Target, a LuxR family transcriptional regulator from Cyanophyceae: MISITNTLPTTAVESPELNNANFKIKQLDFLQKVIEGLQDGILILTEIGEIVHANASAKSICSQISQGISQANFVPPVIWHHCKSLIDWSLFPNQHIILSDEIVLNKLNIFRLRVRWLDVDTLQRPCLLVTIENKCETLKNVAIAEVKKYDLTPREAEIWLLYRFNYSYKEIALQLYISLNTVKKHMKNIHAKRQANLHSEN

Starting nanobody: QVQLQESGGGLVQAGGSLRLSCAGSGRFSELNDNAWFRQAPGKEREFVSSIDTVFGITVYRDSVKGRFTIARDNAANAVYLQMNSLKPEDTAVYYCAAKGSYSKDKYWGQGTQVTVSS

In silico complex, binder last:
């Protein structure tokens, strides 16, 4: 469970016009913004795989996994099968289980799933909490920062991202539907911009 | 029509290793979702690990993650639990279980005793 007590507003000391209702509305809005801002995907599912809640990251990840083939209220089958293993082998809803495996979509998207039971009294039914981490996210963020730092063009940025994820020039050419010589030219320009940036930082 | 037989239990010193085996007979080849459970005296039976070869999924209890490894050998109709870095709290009767990947109907073995001494 994510602790939010250190980031929540304290009591009405911050404003004399605030009452308990306004304070609660601010807390709920803050908590929702925190959940929506997480890079990890957060899913809450019913015991049959129906989505109760999904943050923006989870929606994006599910869309990538489904490749446009999805049921709007249900989690993609590959994620559901991990959840189903937890459900099928649980003798009691609160048993501890760790998912040990990854979903590999490609070099840019390797997802670590964690599934556990969620004890939510207000739903009056057992629910599952699924967290989805993209193990590649740190390197993507570095590459995006480099695109801005070196002032790369949109095409150079596409090539640079793939290069940073260990795609060969030939693989980049195939992925982007361009010639190998075009990739080489863009990479030459990228490296020139990188070198110019390194000298200017002194 | 499916029988499961565990073996490989015994007495081992803390820090040691054991490998449990679960041999399946009959229509075991159709039961691609397999699990190990354990039960210590006076406690509820608890999940240890599972493997589903249809979906390529393995799951571990937090307390054994990194120390135990589950594997299935389809040719041998067997499931294994490699237990390393054993602790006295791992002392229990270990049960093999099997089911179809799309079913909740479970078959259970008779159990094998694992005792870890300090």
């Amino acid at each position: 469970m994510i602790s939010i007590t250190n980031t929540l507003p304290t009591t009405a000391v911050e404003s004399p016009e605030l009452n308990n209702a306004n304070f609660k509305i601010k807390q709920l809005d803050f908590l929702q913004k925190v959940i929506e801002g997480l890079q990890d995907g957060i899913l809450i599912l019913t015991e049959i795989g129906e989505i109760v809640h999904a943050n923006a990251s989870a929606k994006s990840i599910c869309s990538q996994i489904s490749q446009g083939i999805s049921q709007a209220n249900f989690v993609p089958p590959v994620i559901w099968h991990h959840c189903k293993s937890l459900i099928d082998w649980s003798l009691f809803p609160n048993q501890h289980i760790i998912l040990s495996d990854e979903i590999v979509l490609n070099k840019l998207n390797i997802f670590r799933l964690r599934v556990r039971w969620l004890d939510v009294d207000t739903l009056q039914r057992p629910c599952l909490l699924v967290t989805i981490e993209n193990k590649c996210e740190t390197l993507k963020n570095v590459a995006i920062a480099e695109v801005k730092k070196y002032d790369l063009t949109p095409r150079e940025a596409e090539i640079w991202l793939l290069y940073r994820f260990n795609y060969s020039y030939k693989e980049i050419a195939l992925q982007l539907y361009i010639s190998l010589n075009t990739v080489k030219k863009h990479m030459k320009n990228i490296h020139a911009k990188r070198q110019a940036n390194l000298h200017s930082e002194n | 029509q499916v029988q499961l037989q565990e073996s490989g239990g015994g007495l081992v010193q803390a820090g040691g290793s054991l490998r449990l085996s679960c041999a399946g007979s009959g229509r075991f080849s159709e039961l691609n979702d397999n699990a190990w459970f354990r039960q210590a005296p006076g406690k509820e039976r608890e999940f240890v690990s599972s493997i589903d070869t249809v979906f390529g999924i393995t799951v571990y209890r937090d307390s054994v993650k990194g120390r135990f490894t589950i594997a299935r050998d389809n040719a041998a109709n067997a499931v294994y639990l490699q237990m390393n870095s054993l602790k006295p709290e791992d002392t229990a009767v270990y049960y093999c279980a099997a089911k179809g990947s799309y079913s909740k109907d479970k078959y259970w073995g008779q159990g094998t005793q694992v005792t870890v001494s300090s």

The site spanned a helical stretch of the target from V78 to W89, the following loop and nearby strands. Target W89 lay among side chains from the nanobody's framework and all three CDRs, with charged target K84 and D88 close by. Numbering is sequential along each chain rather than by an antibody scheme, and residues belong to the binder unless marked as the target's. All structures were modeled, so every effect on binding is a prediction, not a measurement.

Round 1 combined D33L, I57V and K99R. D33 hydrogen-bonded to target W89, I57 lay against target H81 and H82, and K99 touched target W89 while forming a salt bridge with target D88. Predicted affinity decreased sharply from that of the starting design, and no reliable complex emerged. Leucine cannot make a side-chain hydrogen bond and arginine is bulkier than lysine, so either may have disturbed the pocket around the tryptophan.

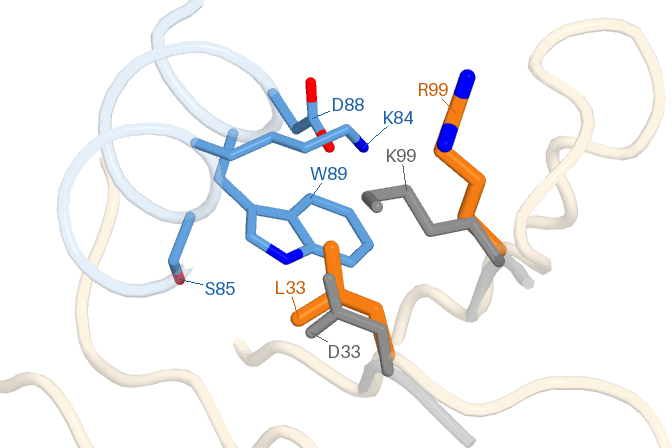
K99R and D33L overlaid on the earlier pose near target D88 and W89, with old side chains gray, new ones orange and target residues blue. These views use one predicted model apiece and draw its polar contacts as dashes; the description keeps to bonds found in a majority of the models.

Round 2 paired N34D, at a residue that grazed target W89, with F55Y, at a ring resting on target H81. The pair was predicted to be very damaging. The binding mode became uncertain, leaving the added charge and the added hydroxyl both possible causes.

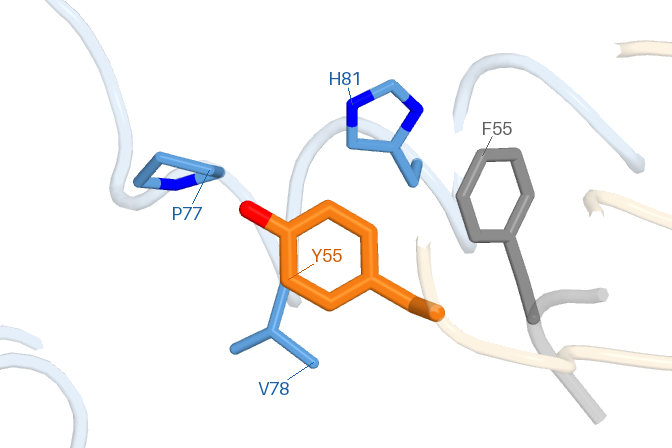
F55Y beside target P77, V78 and H81.

Round 3 made Y102Q and S103A in CDR3, where neither residue had a consistent target contact. Predicted affinity was much lower, and the variant could not be placed reliably. The contacts did not explain this result.

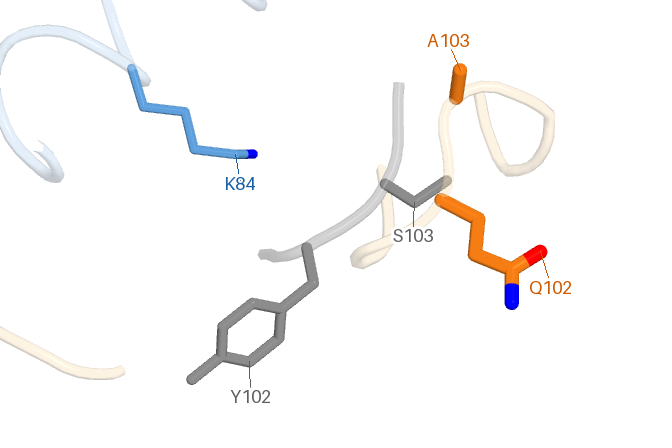
S103A and Y102Q overlaid on the earlier pose near target K84.

Round 4 introduced D33I, A98M and Y102E. D33 hydrogen-bonded to target W89, A98 only brushed it, and Y102 had no regular partner. A large decrease in predicted affinity followed, with no dependable geometry. Loss of the D33 hydrogen bond was again plausible but was not isolated.

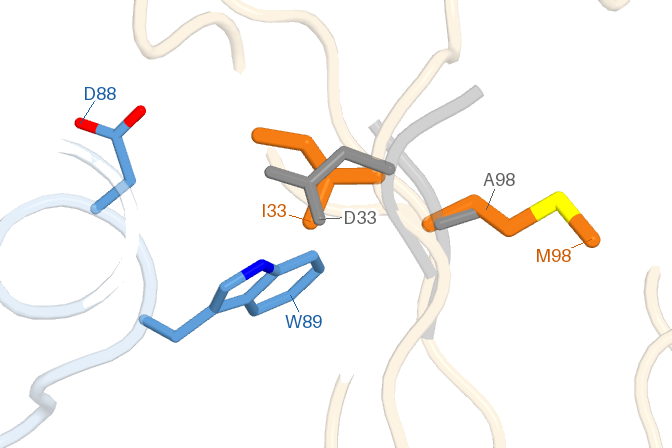
D33I and A98M overlaid on the earlier pose near target D88 and W89.

Round 5 tried I57F, Y102T and K106W. I57 touched target H81 and H82, while K106 lay against target W89 and hydrogen-bonded to the backbone of target D88. The set was predicted to be highly damaging, so the starting design remained the current lead. No clear pose formed, perhaps because the larger rings crowded the interface or the lysine's bond was lost.

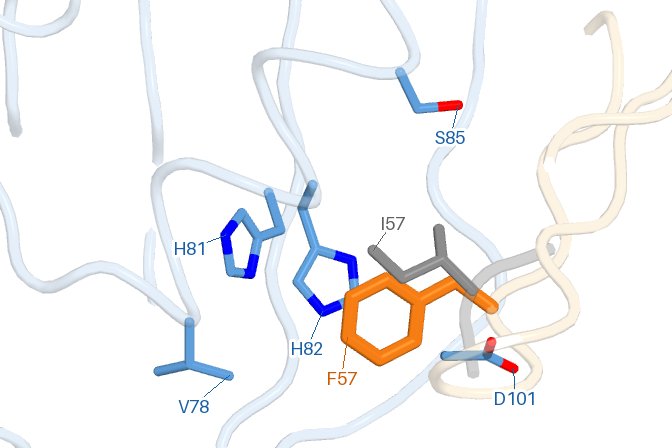
I57F overlaid on the earlier pose near target H81, H82 and S85.

Round 6 combined F55Y, T58I and Y102D. F55 rested on target H81, T58 grazed target D101, and Y102 made no lasting contact. Predicted affinity increased, and all three substitutions entered the current lead. Y55 still touched target H81, I58 lightly brushed target H82, S100 and D101, and D102 formed a salt bridge with target K84. That charge pairing was a plausible source of the gain, though it was not tested alone. The presence of F55Y here also shifted suspicion in round 2 toward N34D.

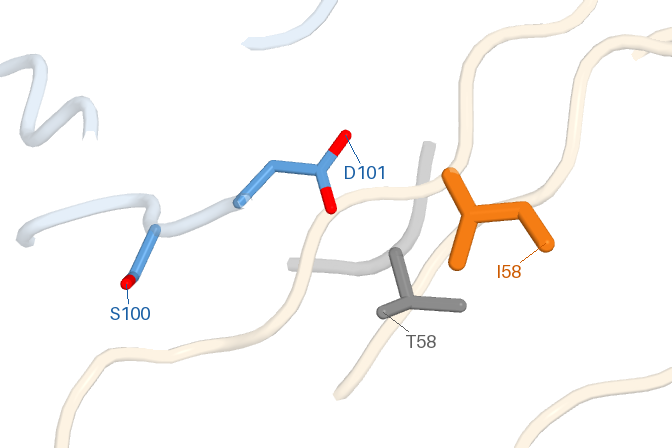
T58I beside target S100 and D101.

Round 7 made D33N, I57W and K99M, changing the hydrogen-bond partner of target W89, a contact with target H81 and H82, and the salt-bridge partner of target D88. Predicted affinity was far lower than for the current lead, and the model gave no trustworthy arrangement. Methionine resembles lysine in shape but lacks its charge, so the missing salt bridge may have mattered, as may the bulk of W57.

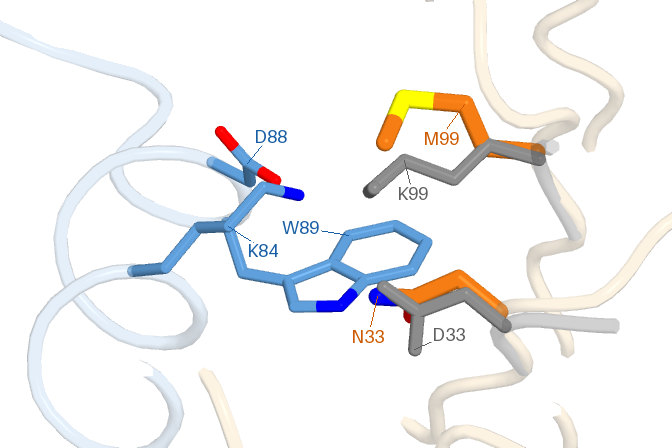
K99M and D33N overlaid on the earlier pose near target K84, D88 and W89.

Round 8 brought together K99R, D102G and S103A. K99 and D102 formed salt bridges with target D88 and K84, respectively, and S103 skimmed target D88. Predicted affinity decreased steeply, with no settled complex. Glycine removed a charge and may have loosened CDR3, although the other two substitutions had each already appeared in an unfavorable set.

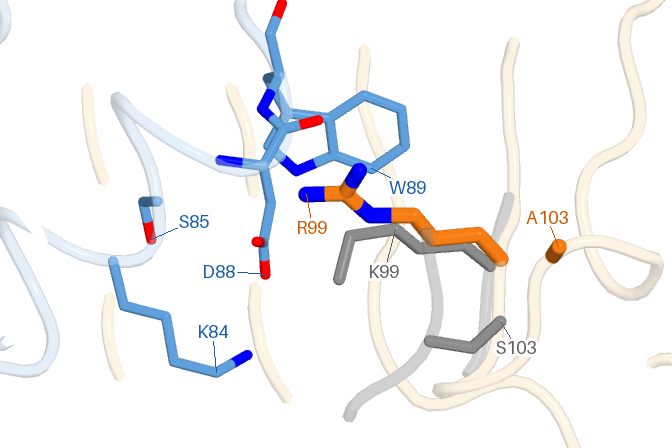
K99R and S103A overlaid on the earlier pose near target K84, D88 and W89.

Round 9 paired D33I with A35V, both at residues touching target W89. This was predicted to be severely damaging. New contacts could not be assigned, but two branched, nonpolar side chains may have both squeezed the tryptophan and deprived it of a hydrogen bond.

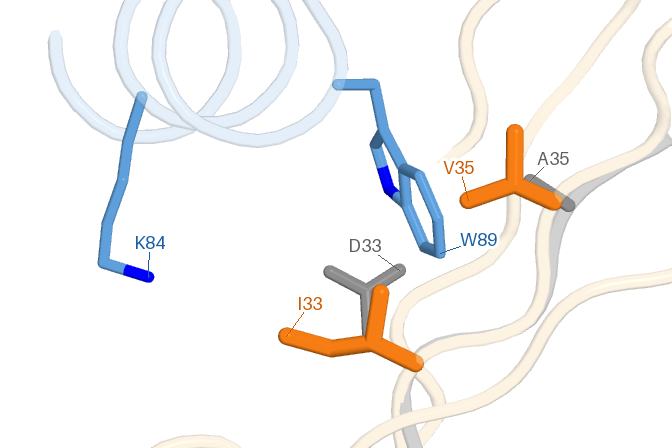
D33I and A35V overlaid on the earlier pose near target K84 and W89.

Round 10 tested Y55R and K99E, where Y55 lay on target H81 and K99 met target D88 and W89. Predicted affinity was much lower, and the pose was unresolved. Glutamate would put a negative charge beside target D88, probably turning attraction into repulsion. Losing the ring at position 55 may have added to the cost.

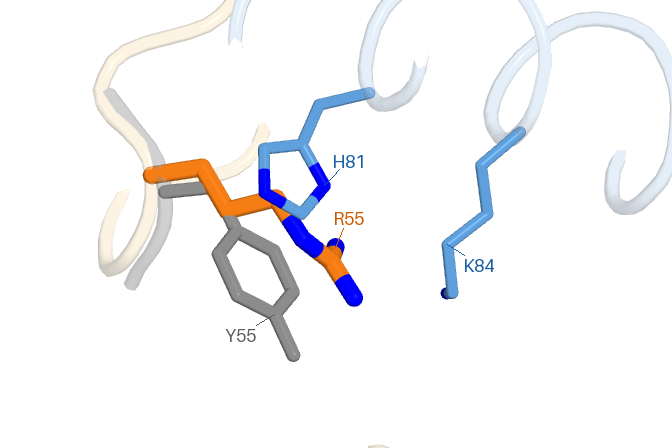
Y55R overlaid on the earlier pose near target H81 and K84.

Round 11 made N32D and I57V. N32 had no stable target contact, and I57 leaned on target H81 and H82. The pair was predicted to be tolerated, with essentially no change, and was not carried forward. D32 stayed out of contact, V57 still reached both histidines, and elsewhere D62 gained a hydrogen bond to target S100. A smaller aliphatic side chain apparently sufficed, which made I57V an unlikely cause of the loss in round 1.

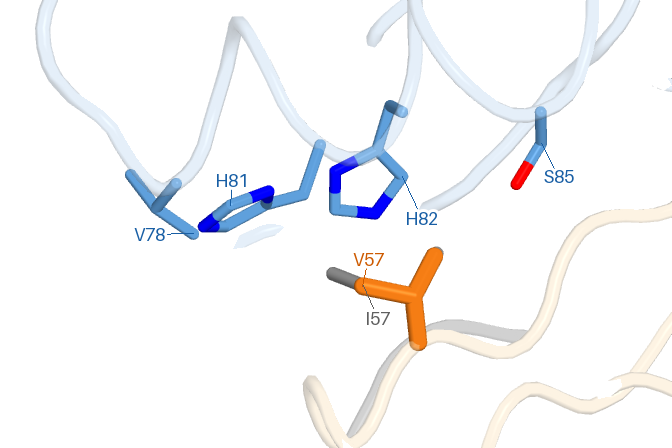
I57V beside target V78, H81, H82 and S85.

Round 12 combined D33I, N34Y and I57V. D33 hydrogen-bonded to target W89, N34 just reached it, and I57 touched target H81 and H82. Predicted affinity decreased greatly, and no convincing interface formed. Given round 11, the two CDR1 substitutions beside the tryptophan were the likelier cause.

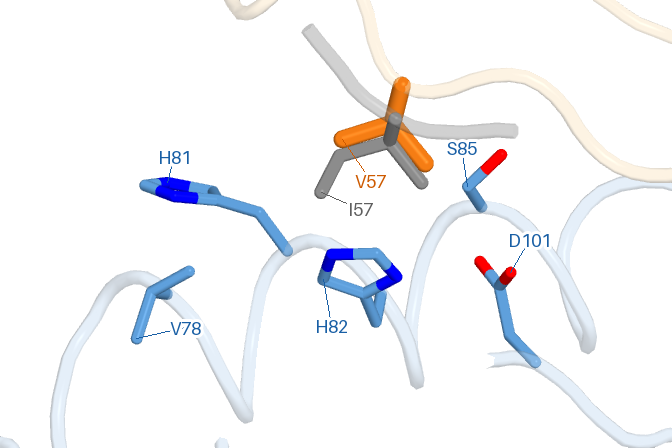
I57V among target H81, H82, S85 and D101.

Round 13 introduced S50Y, V59S and A97W. S50 and A97 both bordered target W89, while V59 contacted target H82, S85 and L99. The combination was predicted to be strongly damaging and lacked a reliable pose. Two large rings probably filled the space the target tryptophan needed, and serine would have offered less nonpolar surface than valine.

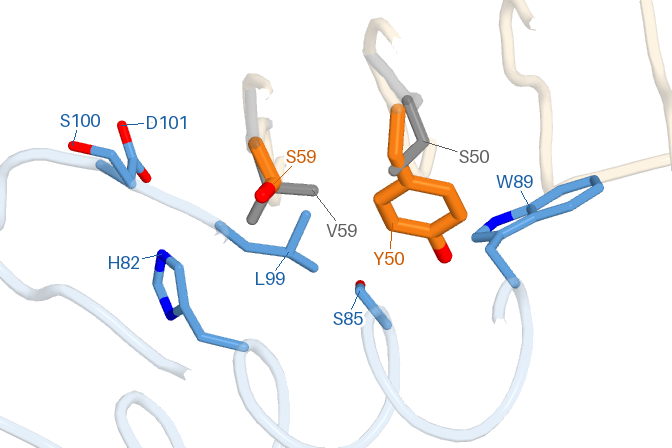
V59S and S50Y overlaid on the earlier pose near target H82, S85, W89 and L99.

Round 14 paired Y55H with K106V. Y55 rested on target H81, and K106 touched target W89 and L91 while bonding to the backbone of target D88. Predicted affinity was far lower, with the binder's placement uncertain. Valine lacks lysine's reach and amino group, which may explain the loss, though the histidine could also have contributed.

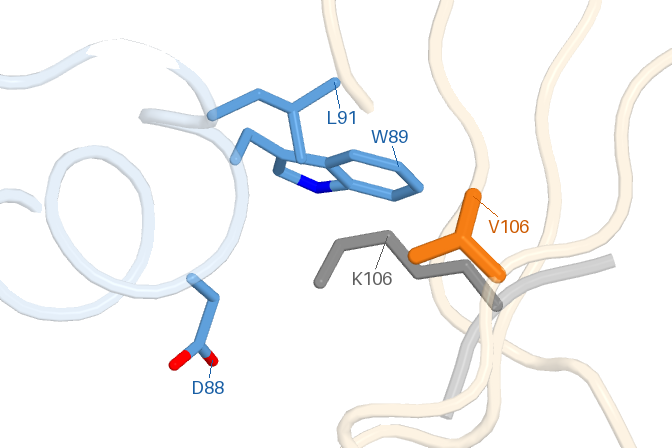
K106V beside target D88, W89 and L91.

Round 15 tried G100E and S101Y. G100 had no persistent contact, and S101 made a backbone hydrogen bond with target K84. The pair was predicted to be advantageous, and both substitutions joined the current lead. Y101 hydrogen-bonded to target H81 instead, E100 found no steady partner, and D62 gained a hydrogen bond to target S100. Tyrosine's longer reach may have helped, or replacing glycine may have stiffened CDR3. The D62 bond seemed insufficient alone, having appeared without benefit in round 11.

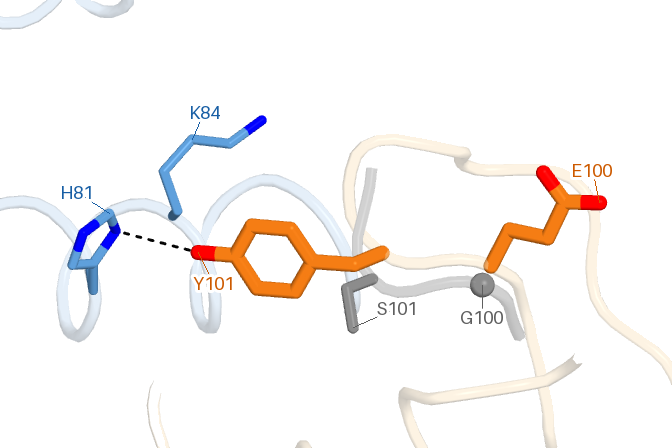
S101Y and G100E with target H81 and K84.

Round 16 made K99L and D102H, at the salt-bridge partners of target D88 and K84, respectively. Predicted affinity decreased sharply, and the current lead was retained. No credible complex was obtained, plausibly because both charge pairs were removed at once.

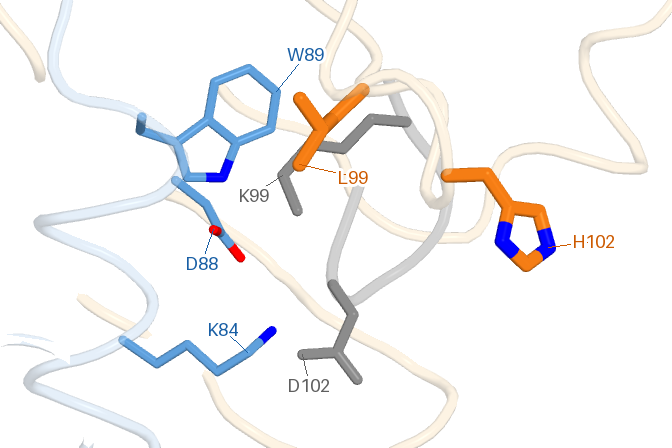
K99L and D102H beside target K84, D88 and W89.

The best design came from round 15 and carried F55Y, T58I, G100E, S101Y and Y102D: QVQLQESGGGLVQAGGSLRLSCAGSGRFSELNDNAWFRQAPGKEREFVSSIDTVYGIIVYRDSVKGRFTIARDNAANAVYLQMNSLKPEDTAVYYCAAKEYDSKDKYWGQGTQVTVSS

Its predicted affinity was much higher than that of the starting nanobody, and its interface was modeled with moderate confidence.

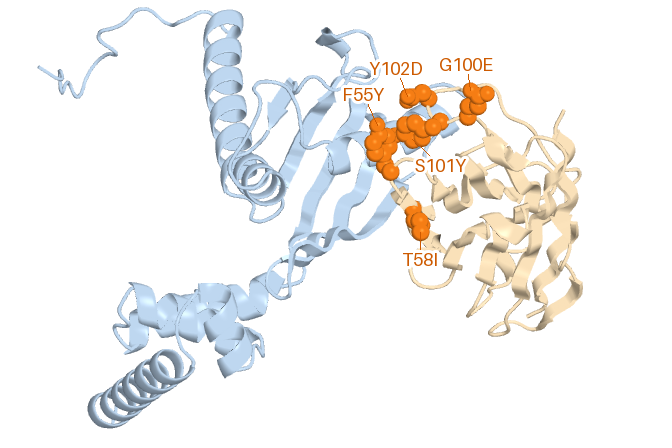
The whole final complex, with the target pale blue, the binder pale orange and side chains that differ from the start as orange spheres.

The predictions favored, above all, an intact pocket for target W89: small residues at A35, S50 and A97, aromatic walls at F37 and F47, and a hydrogen bond from D33. The long lysines K99 and K106 lined this pocket while engaging the side chain and backbone of target D88, respectively. Along the helix, the favored design placed acidic D102 opposite target K84, Y55 and Y101 at target H81, and modest aliphatic residues at positions 57 and 59.

The framework extended the modeled interface, though its contribution was not tested. R45 and W108 met target L91, Y60 and D62 made backbone hydrogen bonds with the target strand, and D62 and K65 formed salt bridges with target R114 and D101, respectively.

The predictions disfavored sets that enlarged the small pocket residues or replaced D33, K99 or K106, even one that kept the positive charge with arginine. Since substitutions always came in groups, these preferences remained inferences for any single position. Both predicted gains came from leaving the pocket alone and changing CDR residues outside it.